# Editing a minibinder against tubulin-specific chaperone cofactor E-like protein

The target is tubulin-specific chaperone cofactor E-like protein from Trichonephila clavata.

Target sequence: MLLNDWKDIDRLNHFKKLEDIRLQGIPVLDALSELERRQHLIAYLPSVIRLNGSAILQKEREDSERAFIRFFLSEDERPKRFYELEAIHGKLDPLVDVDLSPKKTAQVFVHFCEEQSTLTVNLQQSVQELKATLSDKFGLRPAKMRLFYIDQDMKEFCGPDELRYNNRKLYSYQIRDGDEFLIDSK

Starting minibinder: MSKKKLSFEEFKKKFKNIYENAEDYFKKLMEFYKEYMGIDNEETEEDKEFYKEILVFVQKNFPDASDEEYIEMLIKLMARYLIKKQEKQ

Co-folded model of the target and the binder:
């Protein structure tokens, strides 16, 4: 039996005793990864307990059903199964996209004496090394320097973070392009 | 009142214990953000999955980080996630 679209799969749900099934090569799912294809089939087929030779564990079913809901949040058209699953699991939020690529540098704004400048900082360096660079640029000795970091995402929740520990690496603050430093003299 | 620095072996044991007991540390971190930053989100399985993701990310990309650097990165990345989650609601 070949299944070519979701209407064919929906017809399988009329067989409430259908618990063990093999479904492969389904064209509507071709754009999905192997994991995503399995998750969609599990979500679409509530009575199935064994799919393509593998038993469906309760946690896998729950995870697959939530992944299915999230997949269709961005789609203009949603199948009937989406609304059935929302009734079971509740409305879900879209997944949050946080950039987890490691950075070697960041372009930041530096504020000193009411002036703003742009600087590209090496994130592998220590706070001490950064203070030395800023000392050379602005003529303020490191011993006289108080250096503050402002994370653009967090500035409405907390004030500037003073960089007190000279041997700490800049990457520990997860500095990104567009973040800011404030320089104050002692 | 000052805390003693951990030896390298104590650091590895503490890090392993935190990683193996990530759910307890995750719960404490969520309570911290609710209280300290006013992030009013209920904990979800997606939040736990993201926390596991940043543990892997930091360990893979910053293996030489000190305890303090490691904790700072976890705190920052989780905070960004929660703030962005709150903004989408």
């Amino acid at each position: 039996m070949l299944l070519n679209d979701w209407k064919d799969i929906d017809r399988l749900n009329h067989f409430k005793k259908l618990e063990d099934i093999r479904l492969q090569g389904i064209p509507v799912l071709d754009a999905l990864s192997e994991l995503e294809r399995r998750q969609h089939l599990i979500a679409y087929l509530p009575s199935v307990i064994r799919l393509n030779g593998s038993a469906i564990l309760q946690k896998e079913r729950e995870d697959s059903e939530r992944a299915f809901i999230r997949f269709f949040l961005s789609e203009d058209e949603r199948p009937k199964r989406f609304y059935e699953l929302e009734a079971i699991h509740g409305k879900l939020d879209p997944l949050v996209d946080v950039d987890l690529s490691p950075k070697k540098t960041a372009q930041v704004f530096v504020h000193f004496c009411e002036e703003q400048s742009t600087l590209t900082v090496n994130l592998q360096q220590s706070v001490q090394e950064l203070k030395a660079t800023l000392s050379d640029k602005f003529g303020l000795r490191p011993a006289k320097m108080r250096l503050f970091y402002i994370d653009q995402d967090m500035k409405e929740f907390c004030g500037p973070d003073e960089l007190r520990y000279n041997n700490r690496k800049l990457y520990s603050y997860q500095i990104r392009d567009g973040d800011e430093f404030l320089i104050d003299s002692k | 009142m000052s805390k003693k620095k951990l030896s390298f072996e104590e650091f590895k044991k503490k890090f392993k214990n935190i990683y193996e007991n990530a759910e307890d540390y995750f719960k404490k971190l969520m309570e911290f953000y609710k209280e300290y930053m006013g992030i009013d989100n209920e904990e979800t399985e997606e939040d736990k999955e993201f926390y596991k993701e940043i543990l892997v990310f930091v360990q893979k990309n910053f293996p030489d980080a000190s305890d303090e650097e490691y904790i700072e990165m976890l705190i920052k990345l989780m905070a960004r996630y929660l703030i962005k989650k709150q903004e989408k609601q």

All structures and effects here come from a prediction model, and real binding may differ.

## Design 1

Does F57Y/N61M/E69Y help, hurt or leave predicted binding unchanged? It hurts badly compared with the starting binder, which is our reference until a design beats it.

The model cannot place this variant reliably. In the reference, binder F57 lies against target L100, S101 and P102, and binder N61 also touches P102. Binder E69 hydrogen-bonds to the backbone of target K169, a bond that a bulky tyrosine may be unable to keep.

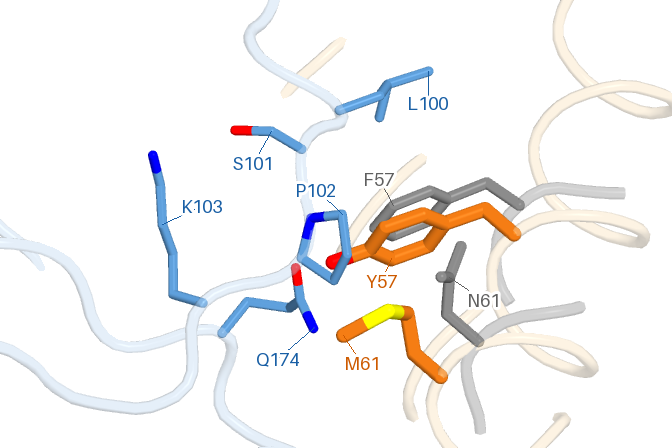
F57Y and N61M are overlaid on the reference pose near target L100, S101 and P102, with old side chains gray, new ones orange and target residues blue. These views use one predicted model apiece and draw its polar contacts as dashes; the text follows the consensus of the predictions, so the two can differ.

## Design 2

Does N61V/A65F/K76Y/Y81F sacrifice predicted binding strength? Yes, a great deal.

No dependable complex emerges. Tyrosine cannot reproduce binder K76's salt bridge with target D151, and phenylalanine adds bulk where loop residue A65 only grazes target Y171. Either could matter, as could the edits beside target P102 (position 61) and V96 and V98 (position 81).

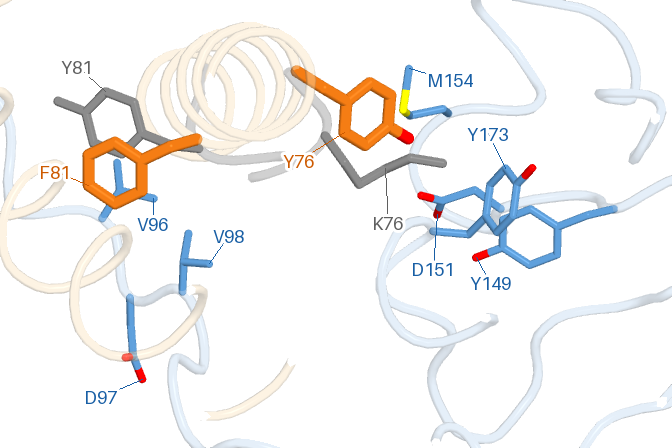
K76Y and Y81F are overlaid on the reference pose near target D151, V96 and V98.

## Design 3

A quick check on E68I/R80L/Y81H/K84S: predicted gain, loss or wash? A large loss.

The binding pose becomes uncertain. In the reference, binder R80 on helix 4 forms salt bridges with target D151 and D153 and hydrogen-bonds to the Q174 backbone. Leucine's side chain can do none of this, making it a likely culprit, though binder positions 81 and 84 also shrink beside target V96.

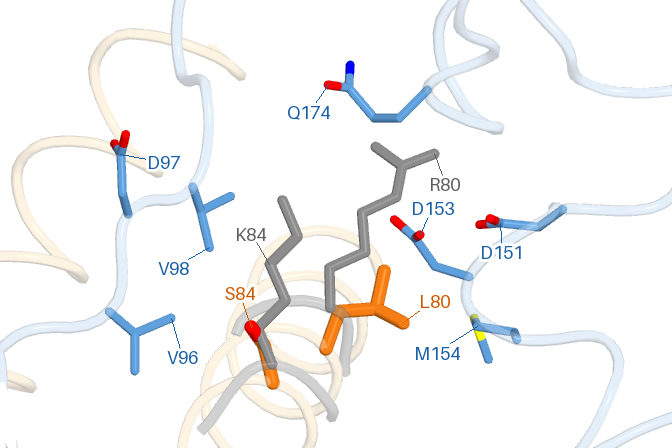
R80L and K84S are overlaid on the reference pose near target D151, D153, Q174 and V96.

## Design 4

Does A65R/K76I/K84F cost us any predicted binding? Yes, much is lost.

Again there is no trustworthy pose. Two lysines on binder helix 4 turn hydrophobic, and I76 offers the carboxylate of target D151 no polar partner. Together with design 2, this suggests that position 76 prefers a polar group, although both designs also enlarge binder A65.

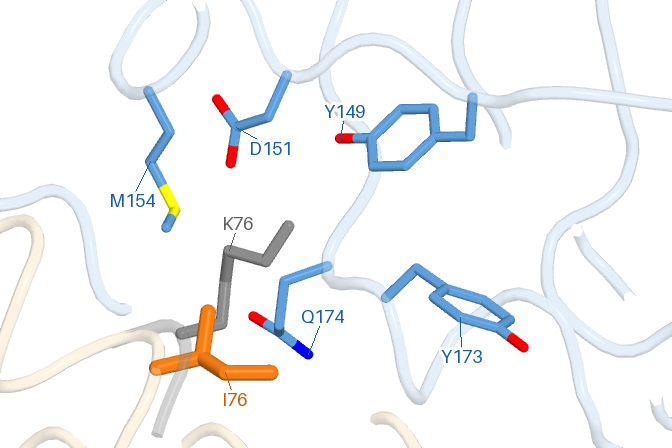
K76I is overlaid on the reference pose near target D151, Y173 and Q174.

## Design 5

We need predicted binding at least as good as the reference's. Does F62Y/K76Q/E87K clear that bar? Yes, it surpasses it and becomes the reference.

Binder Y62 keeps its loop against target Y171 and adds a hydrogen bond to Q174. Binder Q76 trades the salt bridge with target D151 for a hydrogen bond and rests on Y173, so a charge is not essential here. Binder E87 had no steady partner, whereas K87 pairs with target E156 and touches F157. Binder K84 also gains a salt bridge with target D153. The three edits share the credit.

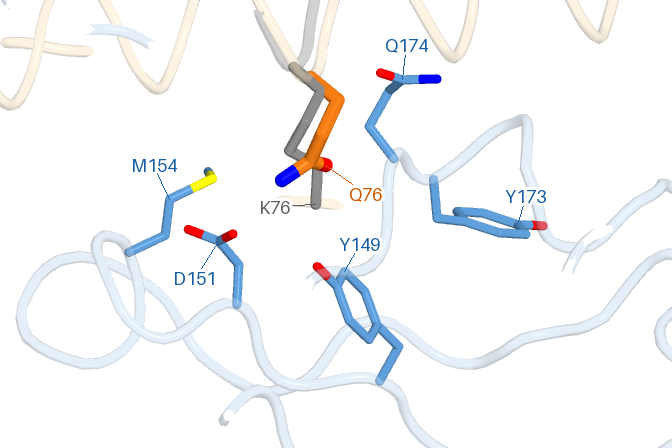
K76Q is shown with target D151, Y173 and Q174.

## Design 6

What happens to predicted affinity with E46K/F57Q/M73I? It falls.

On binder helix 3, reversing the charge at 46 breaks a salt bridge with target R70. Binder Q57 reaches only target L100, where the ring also covered S101 and P102. Binder I73 keeps methionine's contacts with target Y171, S172 and Q174, so the other two edits seem likelier causes.

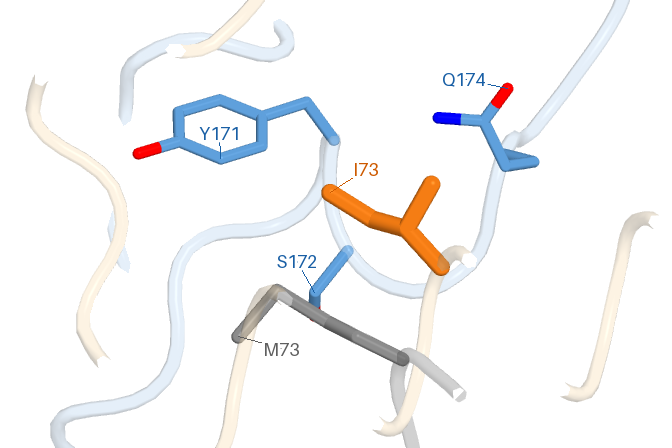
M73I is shown with target Y171, S172 and Q174.

## Design 7

How does F8A/M37F/E72A rate in the prediction: helpful, harmful or neutral? About neutral, so the reference stays.

Binder F37 on helix 2 meets target F157, with which M37 has no steady contact in the reference. Binder A72 gives up a salt bridge with target R168 but also removes a negative charge near D161. These effects may cancel. Position 8 has no steady contact before or after.

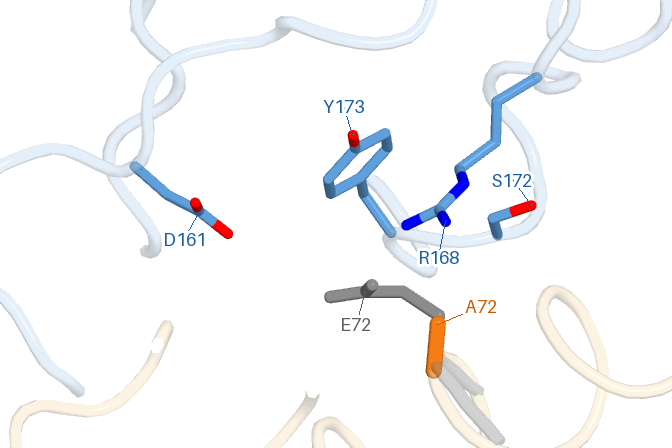
E72A is shown with target D161, R168, S172 and Y173.

## Design 8

Is predicted binding strength sacrificed by K5I/E53K/Y62V? Yes, heavily.

The model settles on no reliable pose. Valine lacks both the ring that binder Y62 sets against target Y171 and the hydroxyl that can bond to Q174. That is a plausible cause, but so is the charge reversal at binder 53, beside target L100.

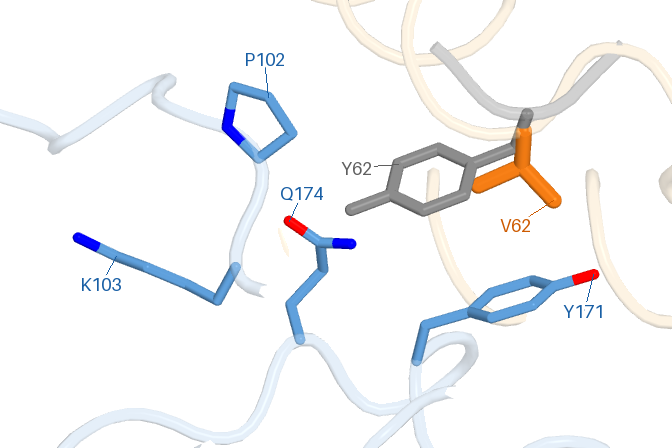
Y62V is overlaid on the reference pose near target Y171 and Q174.

## Design 9

Is K5D/F50Y/E72Y a predicted gain, loss or wash? A wash, and the reference is kept.

The binder shifts. Its Y50 touches target L95 and V96, whereas F50 touched V98, and its Y72 leans on target R168 without a salt bridge. Binder E23 now pairs with R168, perhaps offsetting the hydrogen bonds lost to the backbone of target K169 and S172.

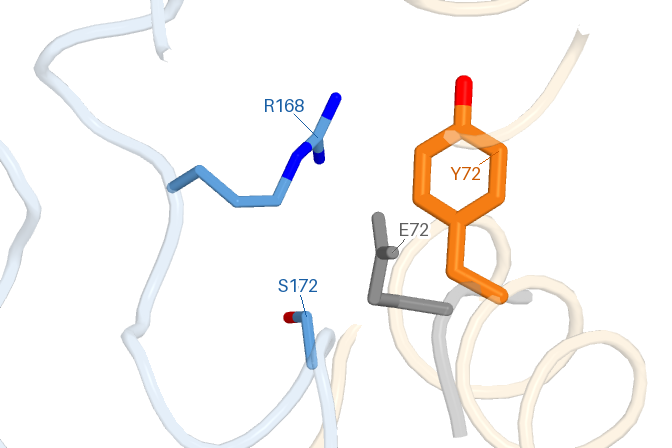
E72Y is shown near target R168 and S172, with the old binder overlaid on the new pose.

## Design 10

Is there a predicted cost to E9S/K12N/Y62Q/E68Q? Yes, a steep one.

No convincing pose remains. Binder positions 9, 12 and 68 have little or no target contact in the reference, so suspicion falls on 62. Glutamine can hydrogen-bond but has no ring to lay against target Y171. As in design 8, the aromatic ring appears to matter.

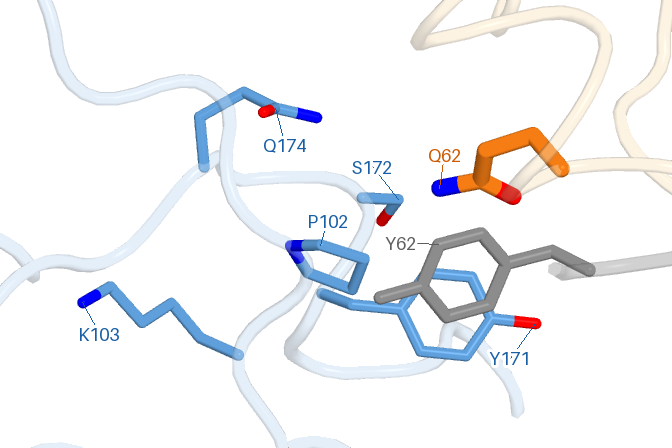
Y62Q is shown with target P102, Y171 and Q174.

## Design 11

Does E9Q/K12R/E68D reach the bar the reference sets for predicted binding? Yes, it roughly matches it, without replacing it.

Binder R12 on helix 1 gains a salt bridge with target D161, while Q9 and D68 only brush the target. Binder K87 loses touch with target F157. An extra salt bridge does not guarantee a better design.

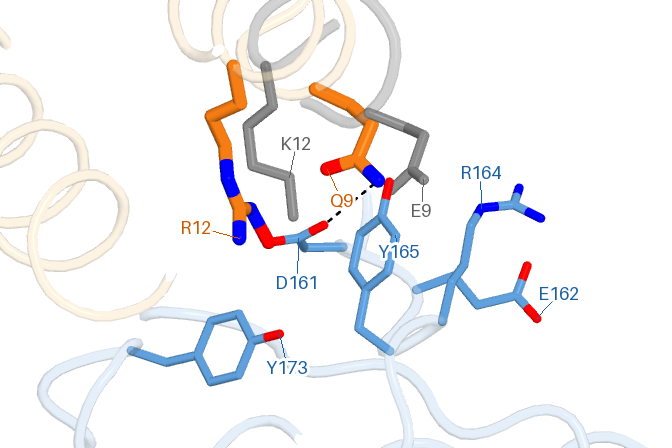
E9Q and K12R are shown with target D161, E162 and R164.

## Design 12

How does predicted affinity respond to K14R/M37F/N61S/Q86A? It rises, and this design becomes the reference.

Binder F37 covers target M154 and F157, a hydrophobic patch that suits an aromatic ring. The smaller binder S61 still touches target P102, now joined by Y62, and binder F50 gains contact with target L100. Neither R14 nor A86 has a steady target contact. Design 7 also carried M37F without improving, so that edit cannot claim the gain alone.

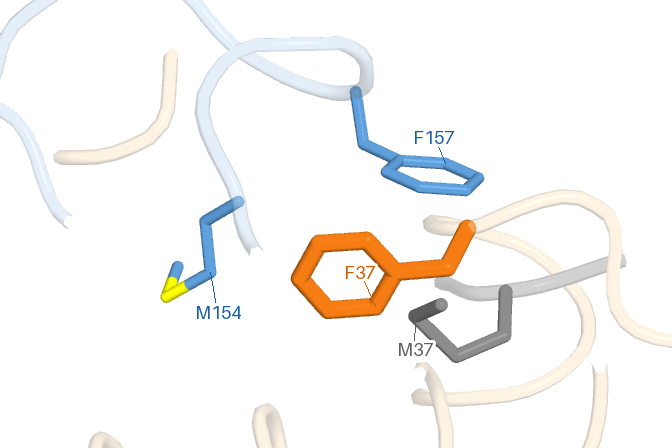
M37F is shown with target M154 and F157.

## Design 13

Rate F50L/E72S/L77P: is it predicted to help, hurt or be neutral? It hurts severely.

Binder L50 keeps target V98 but loses L100, and binder S72 swaps the salt bridge with target R168 for a hydrogen bond. Binder P77 still touches target L100 and Q174, so the contacts hardly explain so large a drop. Proline lacks a backbone NH and may destabilize helix 4.

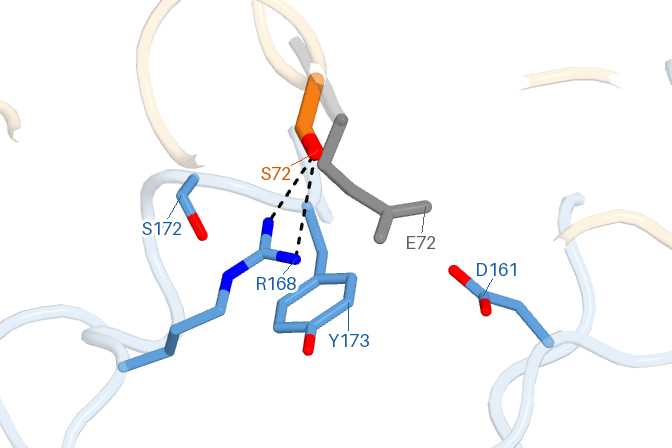
E72S is shown with target D161, R168, S172 and Y173.

## Design 14

Does Y36V/F37L/L77M give up predicted binding strength? Yes, by a wide margin.

Each edit sheds a target contact: binder V36 loses C158, L37 loses M154, and M77 loses L100. Binder K5 and F8 also let go of target F157 and C158. The two rings on helix 2 may help seat this whole side of the binder.

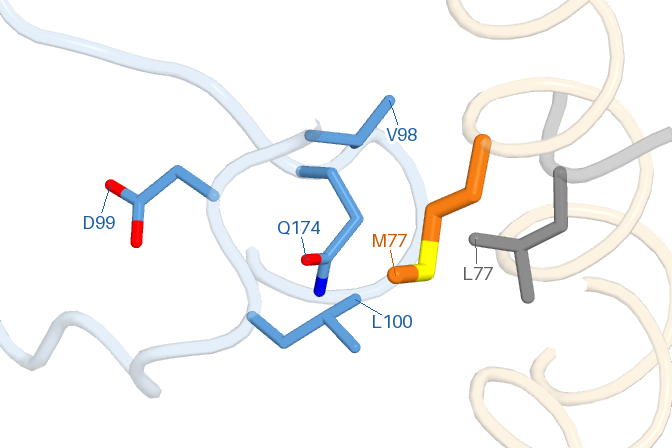
L77M is shown with target V98, L100 and Q174.

## Design 15

Check E46Q/E72L/L77E/K84E: does the model expect a gain, loss or wash? A heavy loss.

The variant cannot be positioned with confidence. Binder E77 would put a charge against hydrophobic target L100, and binder E84 would repel target D153, the lysine's former partner. The edits at 46 and 72 also remove salt bridges with target R70 and R168.

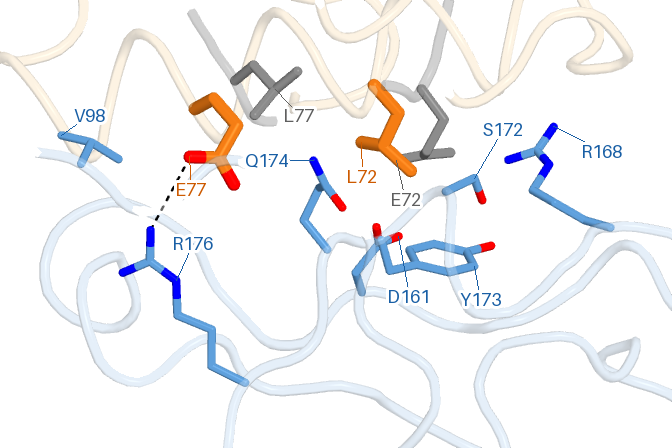
E72L and L77E are shown with target V98, R168 and Q174.

## Design 16

Do we pay for K12N/F37Y/S61L/E69Q in predicted binding? Yes, dearly.

The pose is again unresolved, leaving the cause unclear. Binder N12 cannot keep the salt bridge that K12 now makes with target D161. Binder Y37 brings a hydroxyl to the hydrophobic target patch, L61 adds bulk beside target P102, and Q69 removes a negative charge near target R168 and K169.

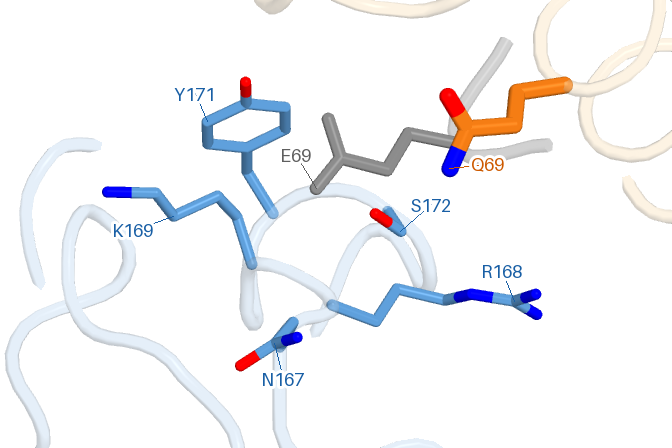
E69Q is overlaid on the reference pose near target R168, K169 and Y171.

## What this target wants

Design 12 is the best overall, with far better predicted binding than the start. It carries K14R/M37F/N61S/F62Y/K76Q/Q86A/E87K.

Final sequence: MSKKKLSFEEFKKRFKNIYENAEDYFKKLMEFYKEYFGIDNEETEEDKEFYKEILVFVQKSYPDASDEEYIEMLIQLMARYLIKKAKKQ

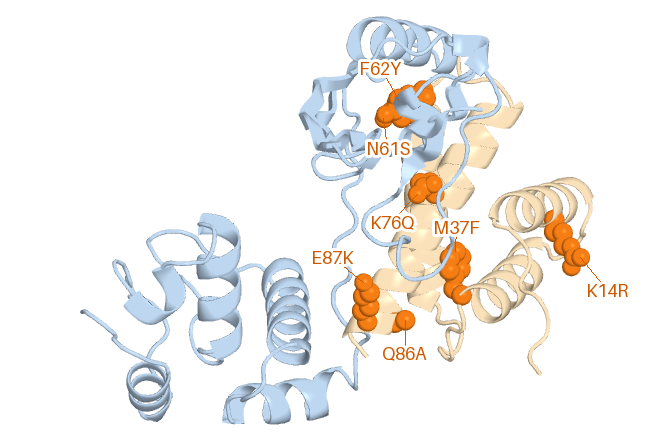
The final complex shows the target in pale blue and the binder in pale orange, with side chains that differ from the start as orange spheres.

The predictions favor an interface built around binder helix 4. They favor Q76 and R80 facing target D151, lysines at 84 and 87 facing target D153 and E156, and E69 bonding to target K169 and Y171.

Around these polar contacts, they favor hydrophobic and aromatic packing: binder F50, F57 and L77 on the target's V98 to P102 loop, Y62 against target Y171, and Y36 and F37 over target M154, F157 and C158. Binder position 72 appears more tolerant.

Because edits always came in groups, the warnings are inferences. The predictions argue against removing the rings at binder 36, 57 or 62, placing hydrophobic residues at 76 or 80, putting proline or a charge at 77, and reversing the charges at 46 or 84.